# Side-chain changes in a minibinder against HypA

The target is hydrogenase maturation factor HypA from Actinomycetota: MHELSIAQSVVSTVQAAVGGRGVLAVTLRIGPLAGVVPDALTFGWDVVTAGTPLEGARLDVERVPVEIMCAGCGTTGERTASPPWRCDACDGVCAPLGDGRTLEVGSVEVEDDVAVGA

The starting design was an 82-residue minibinder: QNKNENEKKSEEILEILKKIFRILFEEVKNGNLSSEKEKMLEMYLKAMTNLWEAMEDYSIEERIKALLEFMEEVLERIAAAQ

Structure prediction before any mutation:
């Protein structure tokens, strides 16, 4: 499953970055064209984190908009929803001006008071 | 697998549509492209590619129809503005 592979990659990236600190939450930044189903990603997260140091960490999704342009009137705007897109002003076909495929770790919330040396 | 063959067919169709758009765009501009108009053309071609790829889960007929509609609307707006 595509989302399972994504979740695995996120876990690996986060573990490398936090250096053994406890993880409370991970925020993923996801564009409308990233090809990621949120429910499948959440399931994949639970699967890949089970039995790891990230088990129990929350996965939050931040939807990143894509800029669009209306063919009919030339107005630009932003969308977080998947296509098709229609212009609110003229009902023209809209197309994205960027690839809209953002998929990245936006932040990691770690425990501030994790383990003090004995 | 099947995805690779479908991607090649999909790319061929997209490139044909982009060639058609380029020809029609240059005809509307009477072949006199300033650097600003060249930037507009490249923006539209990129938008066509982005729209095509955004609709990868749609039927080929639906994708072609969407791009043809996009092309028509853009060209009509540009022609009216001259």
């Amino acid at each position: 499953m595509h989302e399972l592979s994504i979740a695995q990659s996120v876990v690996s990236t986060v573990q490398a970055a936090v250096g053994g600190r406890g993880v409370l939450a991970v925020t993923l930044r996801i564009g409308p064209l990233a090809g990621v189903v949120p429910d499948a990603l959440t399931f994949g997260w639970d699967v890949v984190t089970a039995g790891t140091p990230l088990e129990g960490a929350r996965l939050d999704v931040e939807r990143v908009p894509v800029e669009i342009m209306c063919a009919g009137c030339g107005t630009t705007g932003e969308r977080t929803a998947s296509p098709p897109w229609r212009c609110d002003a003229c009902d023209g076909v809209c197309a994205p001006l960027g690839d809209g495929r953002t998929l990245e770790v936006g932040s990691v919330e770690v425990e501030d008071d994790v383990a003090v040396g004995a | 697998q099947n995805k690779n063959e479908n991607e090649k067919k999909s790319e061929e169709i997209l490139e044909i549509l982009k060639k058609i758009f380029r020809i029609l765009f240059e005809e509307v501009k009477n072949g006199n492209l300033s650097s600003e108009k060249e930037k507009m053309l490249e923006m539209y071609l990129k938008a066509m590619t982005n729209l095509w790829e955004a609709m990868e889960d749609y039927s080929i007929e639906e994708r072609i129809k969407a791009l043809l509609e996009f092309m028509e609307e853009v060209l009509e707006r540009i022609a009216a503005a001259q």

The site on the target included strand residues Met69 and Cys94 to Pro96, with loop residues such as Leu33, Ala71, Pro84, Arg86, Val93 and Leu97. The binder faced this largely nonpolar surface with its second and third helices and the loop between them.

Each trial made one mutation in the parent sequence, meaning the best design up to that point. All structures, and all gains, losses and ties described here, were estimated by computation and not measured.

## Trial 1. Val74→Phe

Val74, in the binder's third helix, packed against target Ala71. Its replacement by phenylalanine was disfavored by the calculation. The ring only grazed Ala71, which suggests that it fitted this spot less well than the compact aliphatic side chain.

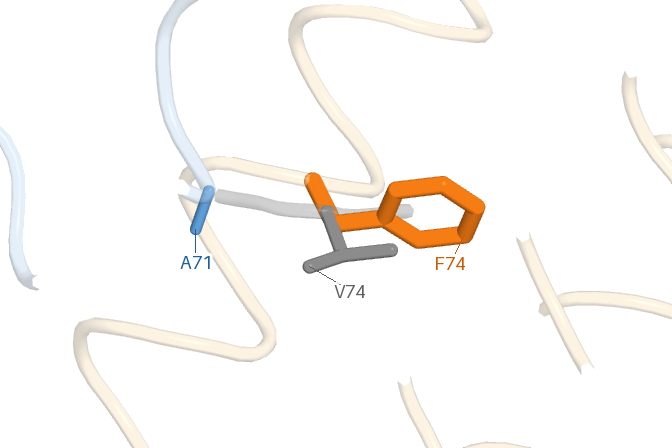
Val74→Phe beside target Ala71, with the old side chain gray, the new one orange and target residues blue. Dashes in these pictures mark polar contacts in a single prediction; some don't hold up in repeat predictions, and the text doesn't count them.

## Trial 2. Glu69→Phe

Glu69, also in the binder's third helix, formed a salt bridge with target Arg86 and lay against target Val93. Predicted affinity was far lower with phenylalanine, and no reliable complex emerged. The ring could offer nonpolar surface to the valine, but probably could not make up for the lost charge pair.

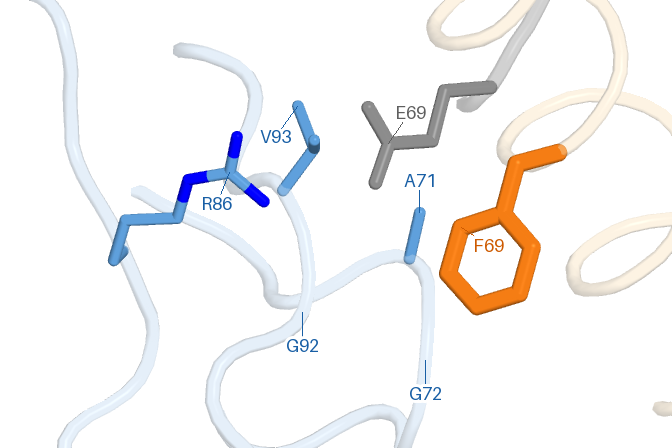
Glu69→Phe among target Ala71, Arg86, Gly92 and Val93.

## Trial 3. Arg77→Met

Farther along that helix, binder Arg77 hydrogen-bonded to the backbone of target Ala71 and rested on target Cys73. Methionine was predicted to be severely damaging, leaving the binder's placement uncertain. It is long and flexible like arginine but has no side-chain hydrogen-bond donor, so loss of the backbone bond was a likely cause.

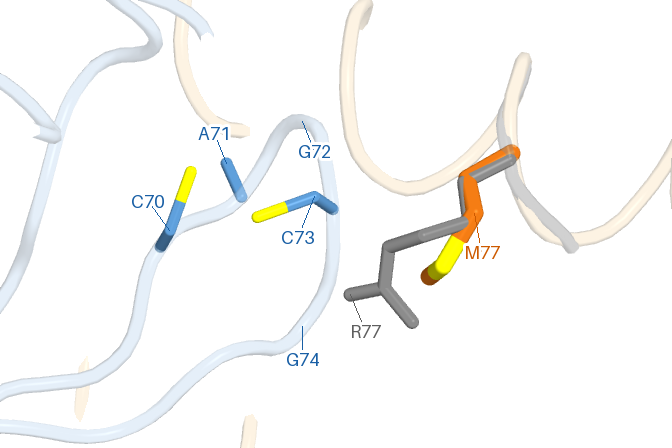
Arg77→Met, overlaid on the parent's pose, near target Ala71, Gly72 and Cys73.

## Trial 4. Glu69→Tyr

Tyrosine was substituted for binder Glu69, the partner of target Arg86 and Val93. The variant was greatly inferior by the score and had no dependable binding geometry. Adding a hydroxyl thus did not rescue an aromatic ring here. Both results pointed to a need for negative charge, although ring bulk may also have interfered.

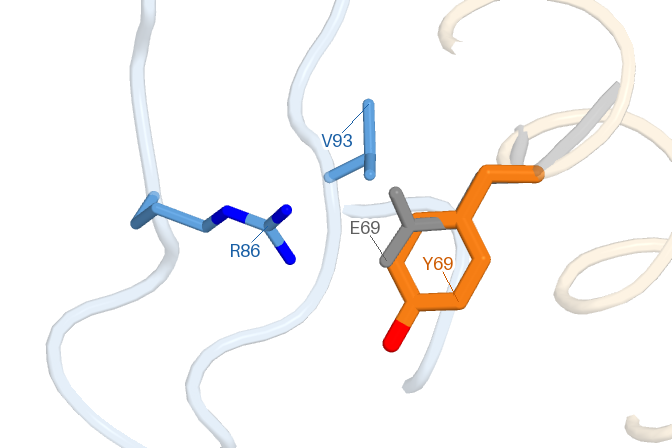
Glu69→Tyr, superimposed on the parent's pose, with target Arg86 and Val93.

## Trial 5. Leu51→Trp

Leu51, in the binder's second helix, sat against target Ala95 and Pro96. Tryptophan was predicted to be very harmful, and the complex could not be modelled with confidence. Small, nonpolar residues such as these suit a hydrophobic partner, but the indole was probably too large for the space leucine had filled.

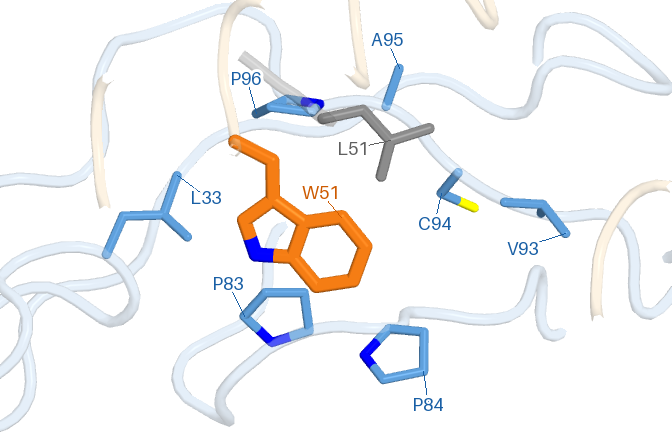
Leu51→Trp near target Val93, Cys94, Ala95 and Pro96.

## Trial 6. Phe70→Gln

Phe70 reached from the binder's third helix across target Met69, Ala71, Val93 and Ala95. The calculation strongly disfavored glutamine and gave no trustworthy arrangement of the chains. A flexible polar amide was presumably a poor substitute for a ring that had covered a broad hydrophobic patch.

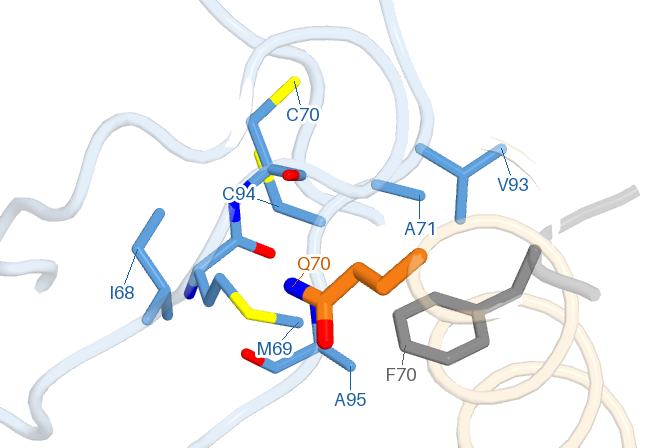
Phe70→Gln, placed on the parent's pose, facing target Met69, Ala71, Val93 and Ala95.

## Trial 7. Ala54→Ile

Near the end of the binder's second helix, the methyl group of Ala54 touched target Leu33. With isoleucine, predicted affinity fell sharply and the binding mode became uncertain. Extra hydrophobic surface helps only where there is room for it, and the chains may already have been too close here.

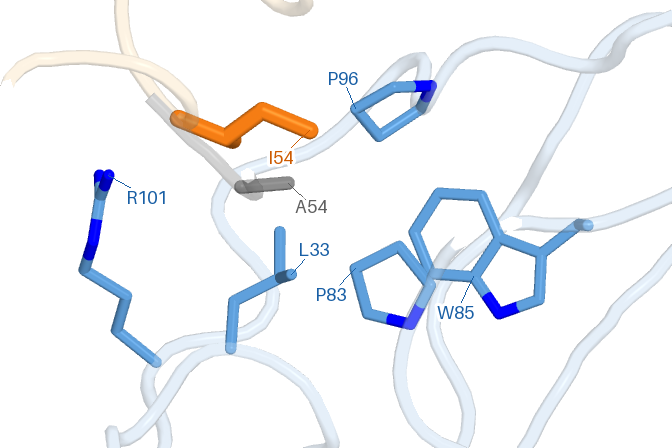
Ala54→Ile amid target Leu33, Pro83, Trp85 and Pro96.

## Trial 8. Leu51→Ala

Binder Leu51, which contacted target Ala95 and Pro96, was shortened to alanine. This was predicted to be highly damaging, and no convincing complex was obtained. A methyl group probably left a gap over the target strand. Together with the tryptophan result, this suggested a need for intermediate size.

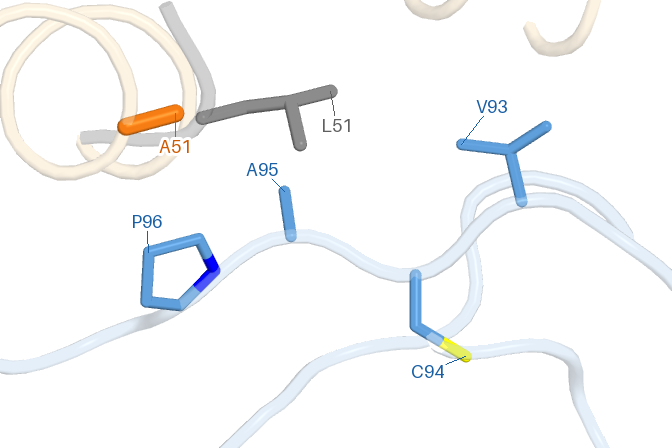
Leu51→Ala opposite target Val93, Ala95 and Pro96.

## Trial 9. Phe70→Trp

Tryptophan replaced binder Phe70 over target Met69, Ala71, Val93 and Ala95. The variant was inferior by the score, though less drastically than the glutamine variant. The indole touched the same residues, so the contacts did not explain the decline. The patch appeared to prefer an aromatic ring to an amide, with phenylalanine perhaps the closer fit.

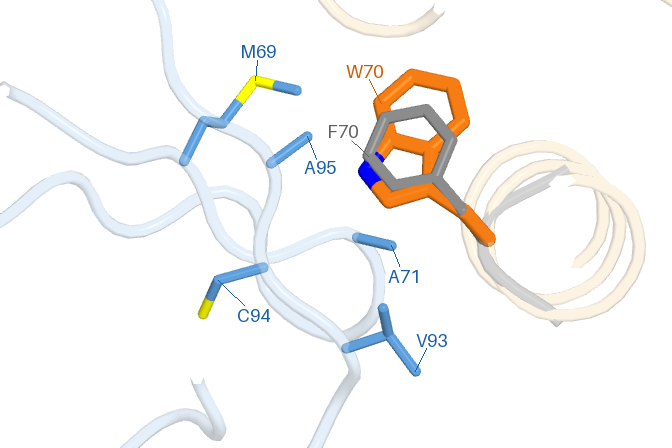
Phe70→Trp against target Met69, Ala71, Val93 and Ala95.

## Trial 10. Ala54→Val

Binder Ala54, next to target Leu33, was changed to valine. Predicted affinity was again much lower, with no well-defined placement of the binder. Valine and isoleucine both branch at the β-carbon, which adds bulk near the backbone and suits a helix less well than alanine does. Either effect could have been responsible.

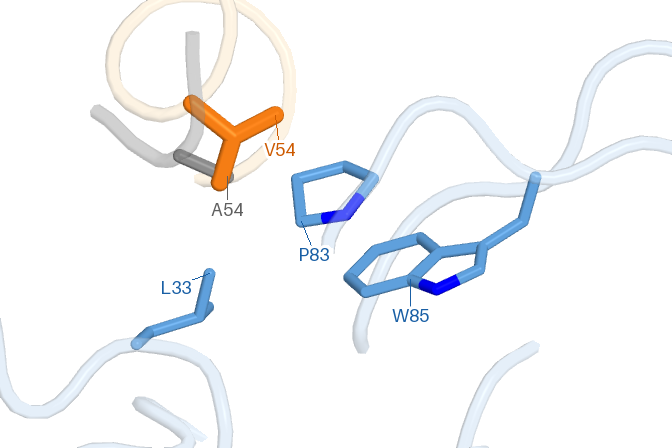
Ala54→Val beside target Leu33, Pro83 and Trp85.

## Trial 11. Arg77→Thr

Threonine took the place of binder Arg77, which bonded to the target's Ala71 backbone and touched its Cys73. The mutation was heavily disfavored by the calculation, and the docking was unreliable. Threonine can donate a hydrogen bond but is short, whereas methionine had offered length without a donor. The position seemed to need both.

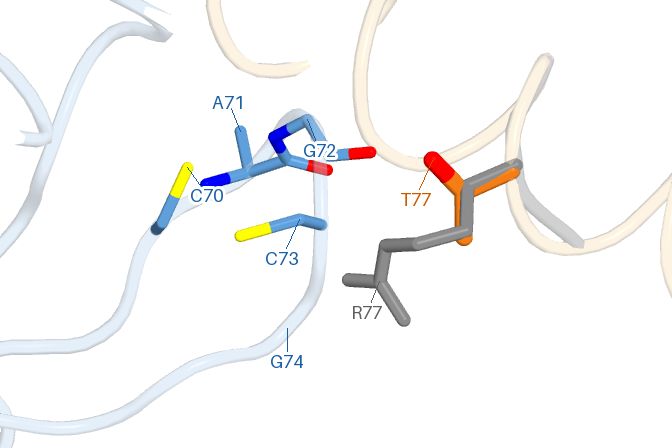
Arg77→Thr, overlaid on the parent's pose, near target Ala71, Gly72 and Cys73.

## Trial 12. Glu73→Asp

Glu73, in the binder's third helix, lay against target Ala71, Gly92 and Val93 and hydrogen-bonded to the Val93 backbone. Aspartate was predicted to be very harmful and yielded no credible complex. It kept the charge but was shorter by a methylene group, so it probably could not reach the target backbone.

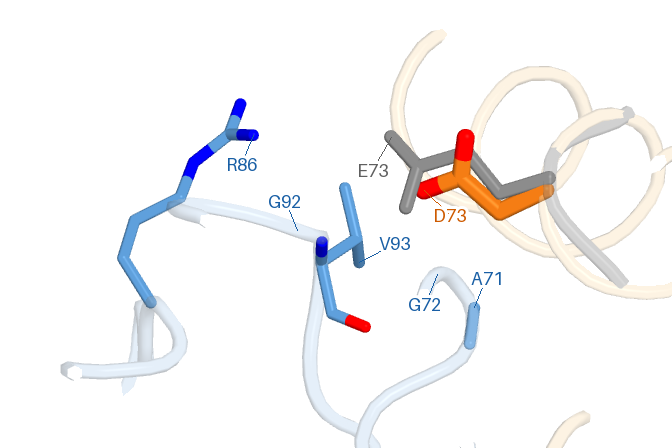
Glu73→Asp, superimposed on the parent's pose, among target Ala71, Gly92 and Val93.

## Trial 13. Glu73→Gln

Binder Glu73, with its hydrogen bond to target Val93 and packing on Ala71, Gly92 and Val93, was next exchanged for glutamine. This was predicted to be advantageous, and the variant became the parent sequence.

Gln73 retained the Val93 backbone bond and added one to the backbone of target Gly72, while packing against Ala71, Gly72 and Gly92. An amide can donate as well as accept hydrogen bonds, which plausibly suited the exposed backbone. Read alongside aspartate, the result suggested that reach mattered here and negative charge was dispensable.

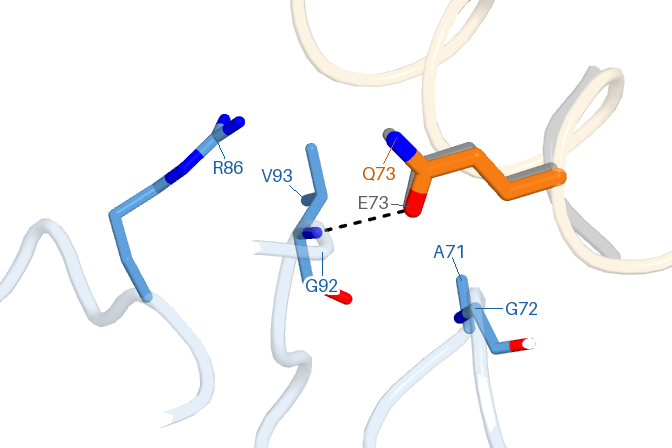
Glu73→Gln with target Ala71, Gly72, Gly92 and Val93.

## Trial 14. Ala47→Leu

Ala47, in the binder's second helix, made only glancing contact with target Met69, Ala95 and Pro96. Leucine raised the predicted affinity and was carried forward with Gln73 in the new parent sequence.

Leu47 packed against target Ala95 and Leu97, probably filling nonpolar space that alanine had left open. Other contacts shifted too. Binder Tyr44 and Phe70 lost touch with target Met69, while binder Tyr58 regained a contact with target Pro84 seen in the starting design.

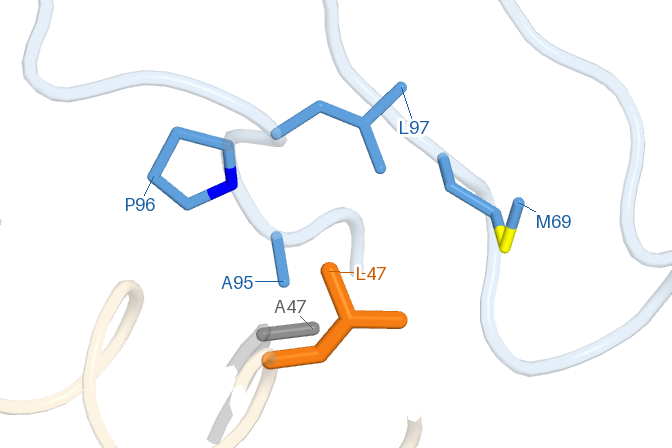
Ala47→Leu facing target Met69, Ala95, Pro96 and Leu97.

## Trial 15. Asp57→Glu

Asp57, in the loop between the binder's second and third helices, had no persistent contact with the target. Lengthening it to glutamate was predicted to be harmless but brought no clear gain, so the parent sequence was kept. Glutamate likewise found no stable partner, consistent with a peripheral position.

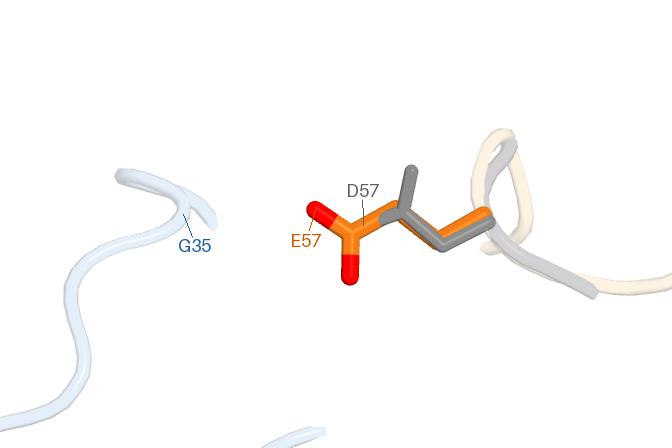
Asp57→Glu with target Gly35.

## Trial 16. Tyr58→Trp

In the same binder loop, Tyr58 packed on target Pro84 and hydrogen-bonded to the backbone of target Pro83. Tryptophan was predicted to be tolerated, scoring about level with the parent sequence, and was not adopted. It kept the Pro84 contact without the hydrogen bond. Aromatic rings pack well on proline, and that may have been the more important interaction.

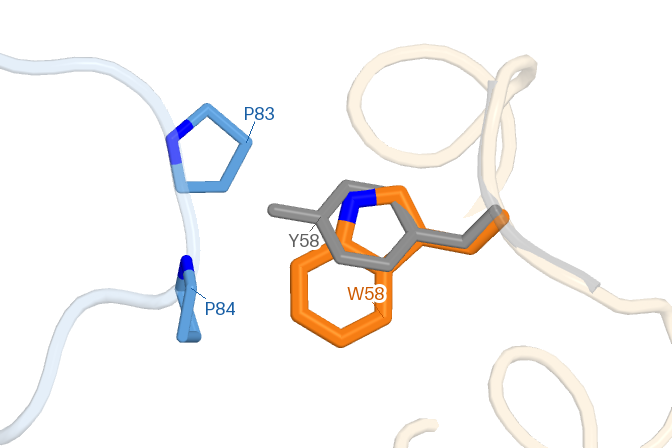
Tyr58→Trp next to target Pro83 and Pro84.

## Trial 17. Val74→Leu

Binder Val74, still resting on target Ala71, was replaced by leucine. Predicted affinity was essentially unchanged, and valine was retained. Leucine preserved the Ala71 packing that phenylalanine had largely lost in an earlier parent sequence. The position appeared to accept modest aliphatic side chains without rewarding extra size.

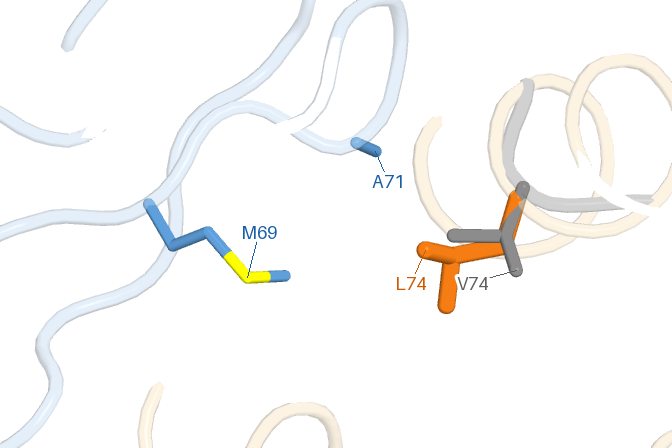
Val74→Leu near target Met69 and Ala71.

## Trial 18. Leu51→Lys

Binder Leu51, which now packed on target Ala95, was changed to lysine. The variant was far inferior by the score, and its position on the target was unresolved. Lysine probably brought a charge against nonpolar surface while giving up leucine's branched shape. As with tryptophan and alanine, the mutation was discarded.

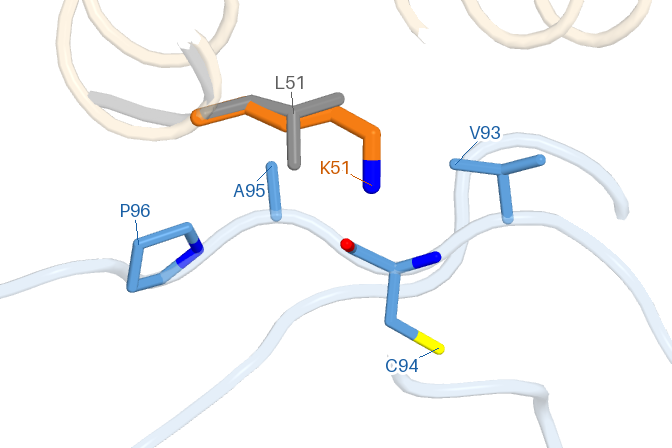
Leu51→Lys, placed on the parent's pose, opposite target Val93, Ala95 and Pro96.

## The final design and the target's preferences

The best design overall combined Ala47→Leu and Glu73→Gln: QNKNENEKKSEEILEILKKIFRILFEEVKNGNLSSEKEKMLEMYLKLMTNLWEAMEDYSIEERIKALLEFMEQVLERIAAAQ

It was far superior to the starting design by the score, and its interface was modelled with confidence. In this model, binder Gln73 kept its bond to the target's Val93 backbone, but the bond to Gly72 did not reappear, so that explanation for its benefit remained tentative.

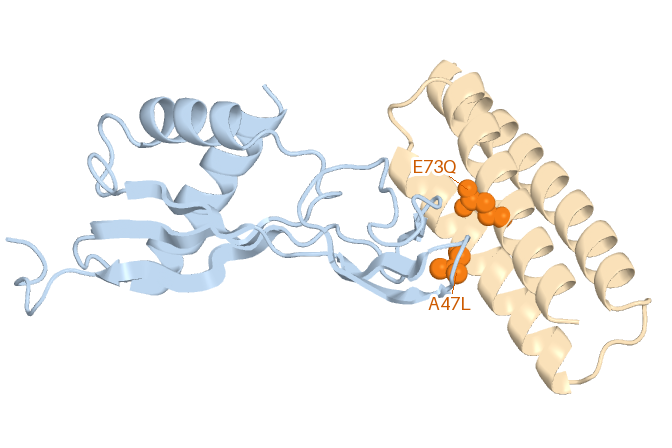
The whole final complex, with the target pale blue, the binder pale orange and the side chains at mutated positions 47 and 73 as orange spheres.

The predictions favored a closely fitted hydrophobic center. This meant leucine at binder positions 47 and 51, over target Ala95 and Leu97, and phenylalanine at 70, over target Ala71, Val93 and Ala95. Alanine was preferred at 54, beside target Leu33 and Trp85. Valine or leucine served at 74, and tyrosine or tryptophan at 58.

Around that center, the predictions favored polar side chains long enough to reach their partners: binder Glu69 for target Arg86, Gln73 for the target's Val93 backbone, and Arg77 for its Ala71 backbone. Binder Asn50 also bonded to the backbone of target Pro96, and binder Glu56 formed a salt bridge with target Arg101, but neither position was tested.

The changes to avoid, according to the calculations, were aromatic rings at binder positions 69 and 74, β-branched residues at 54, and glutamine or tryptophan at 70. Also disfavored were shortening 73, removing the reach or the hydrogen-bond donor at 77, and making 51 much larger, much smaller or charged. Added bulk was predicted to help only at position 47, where the original side chain had scarcely reached a nonpolar surface.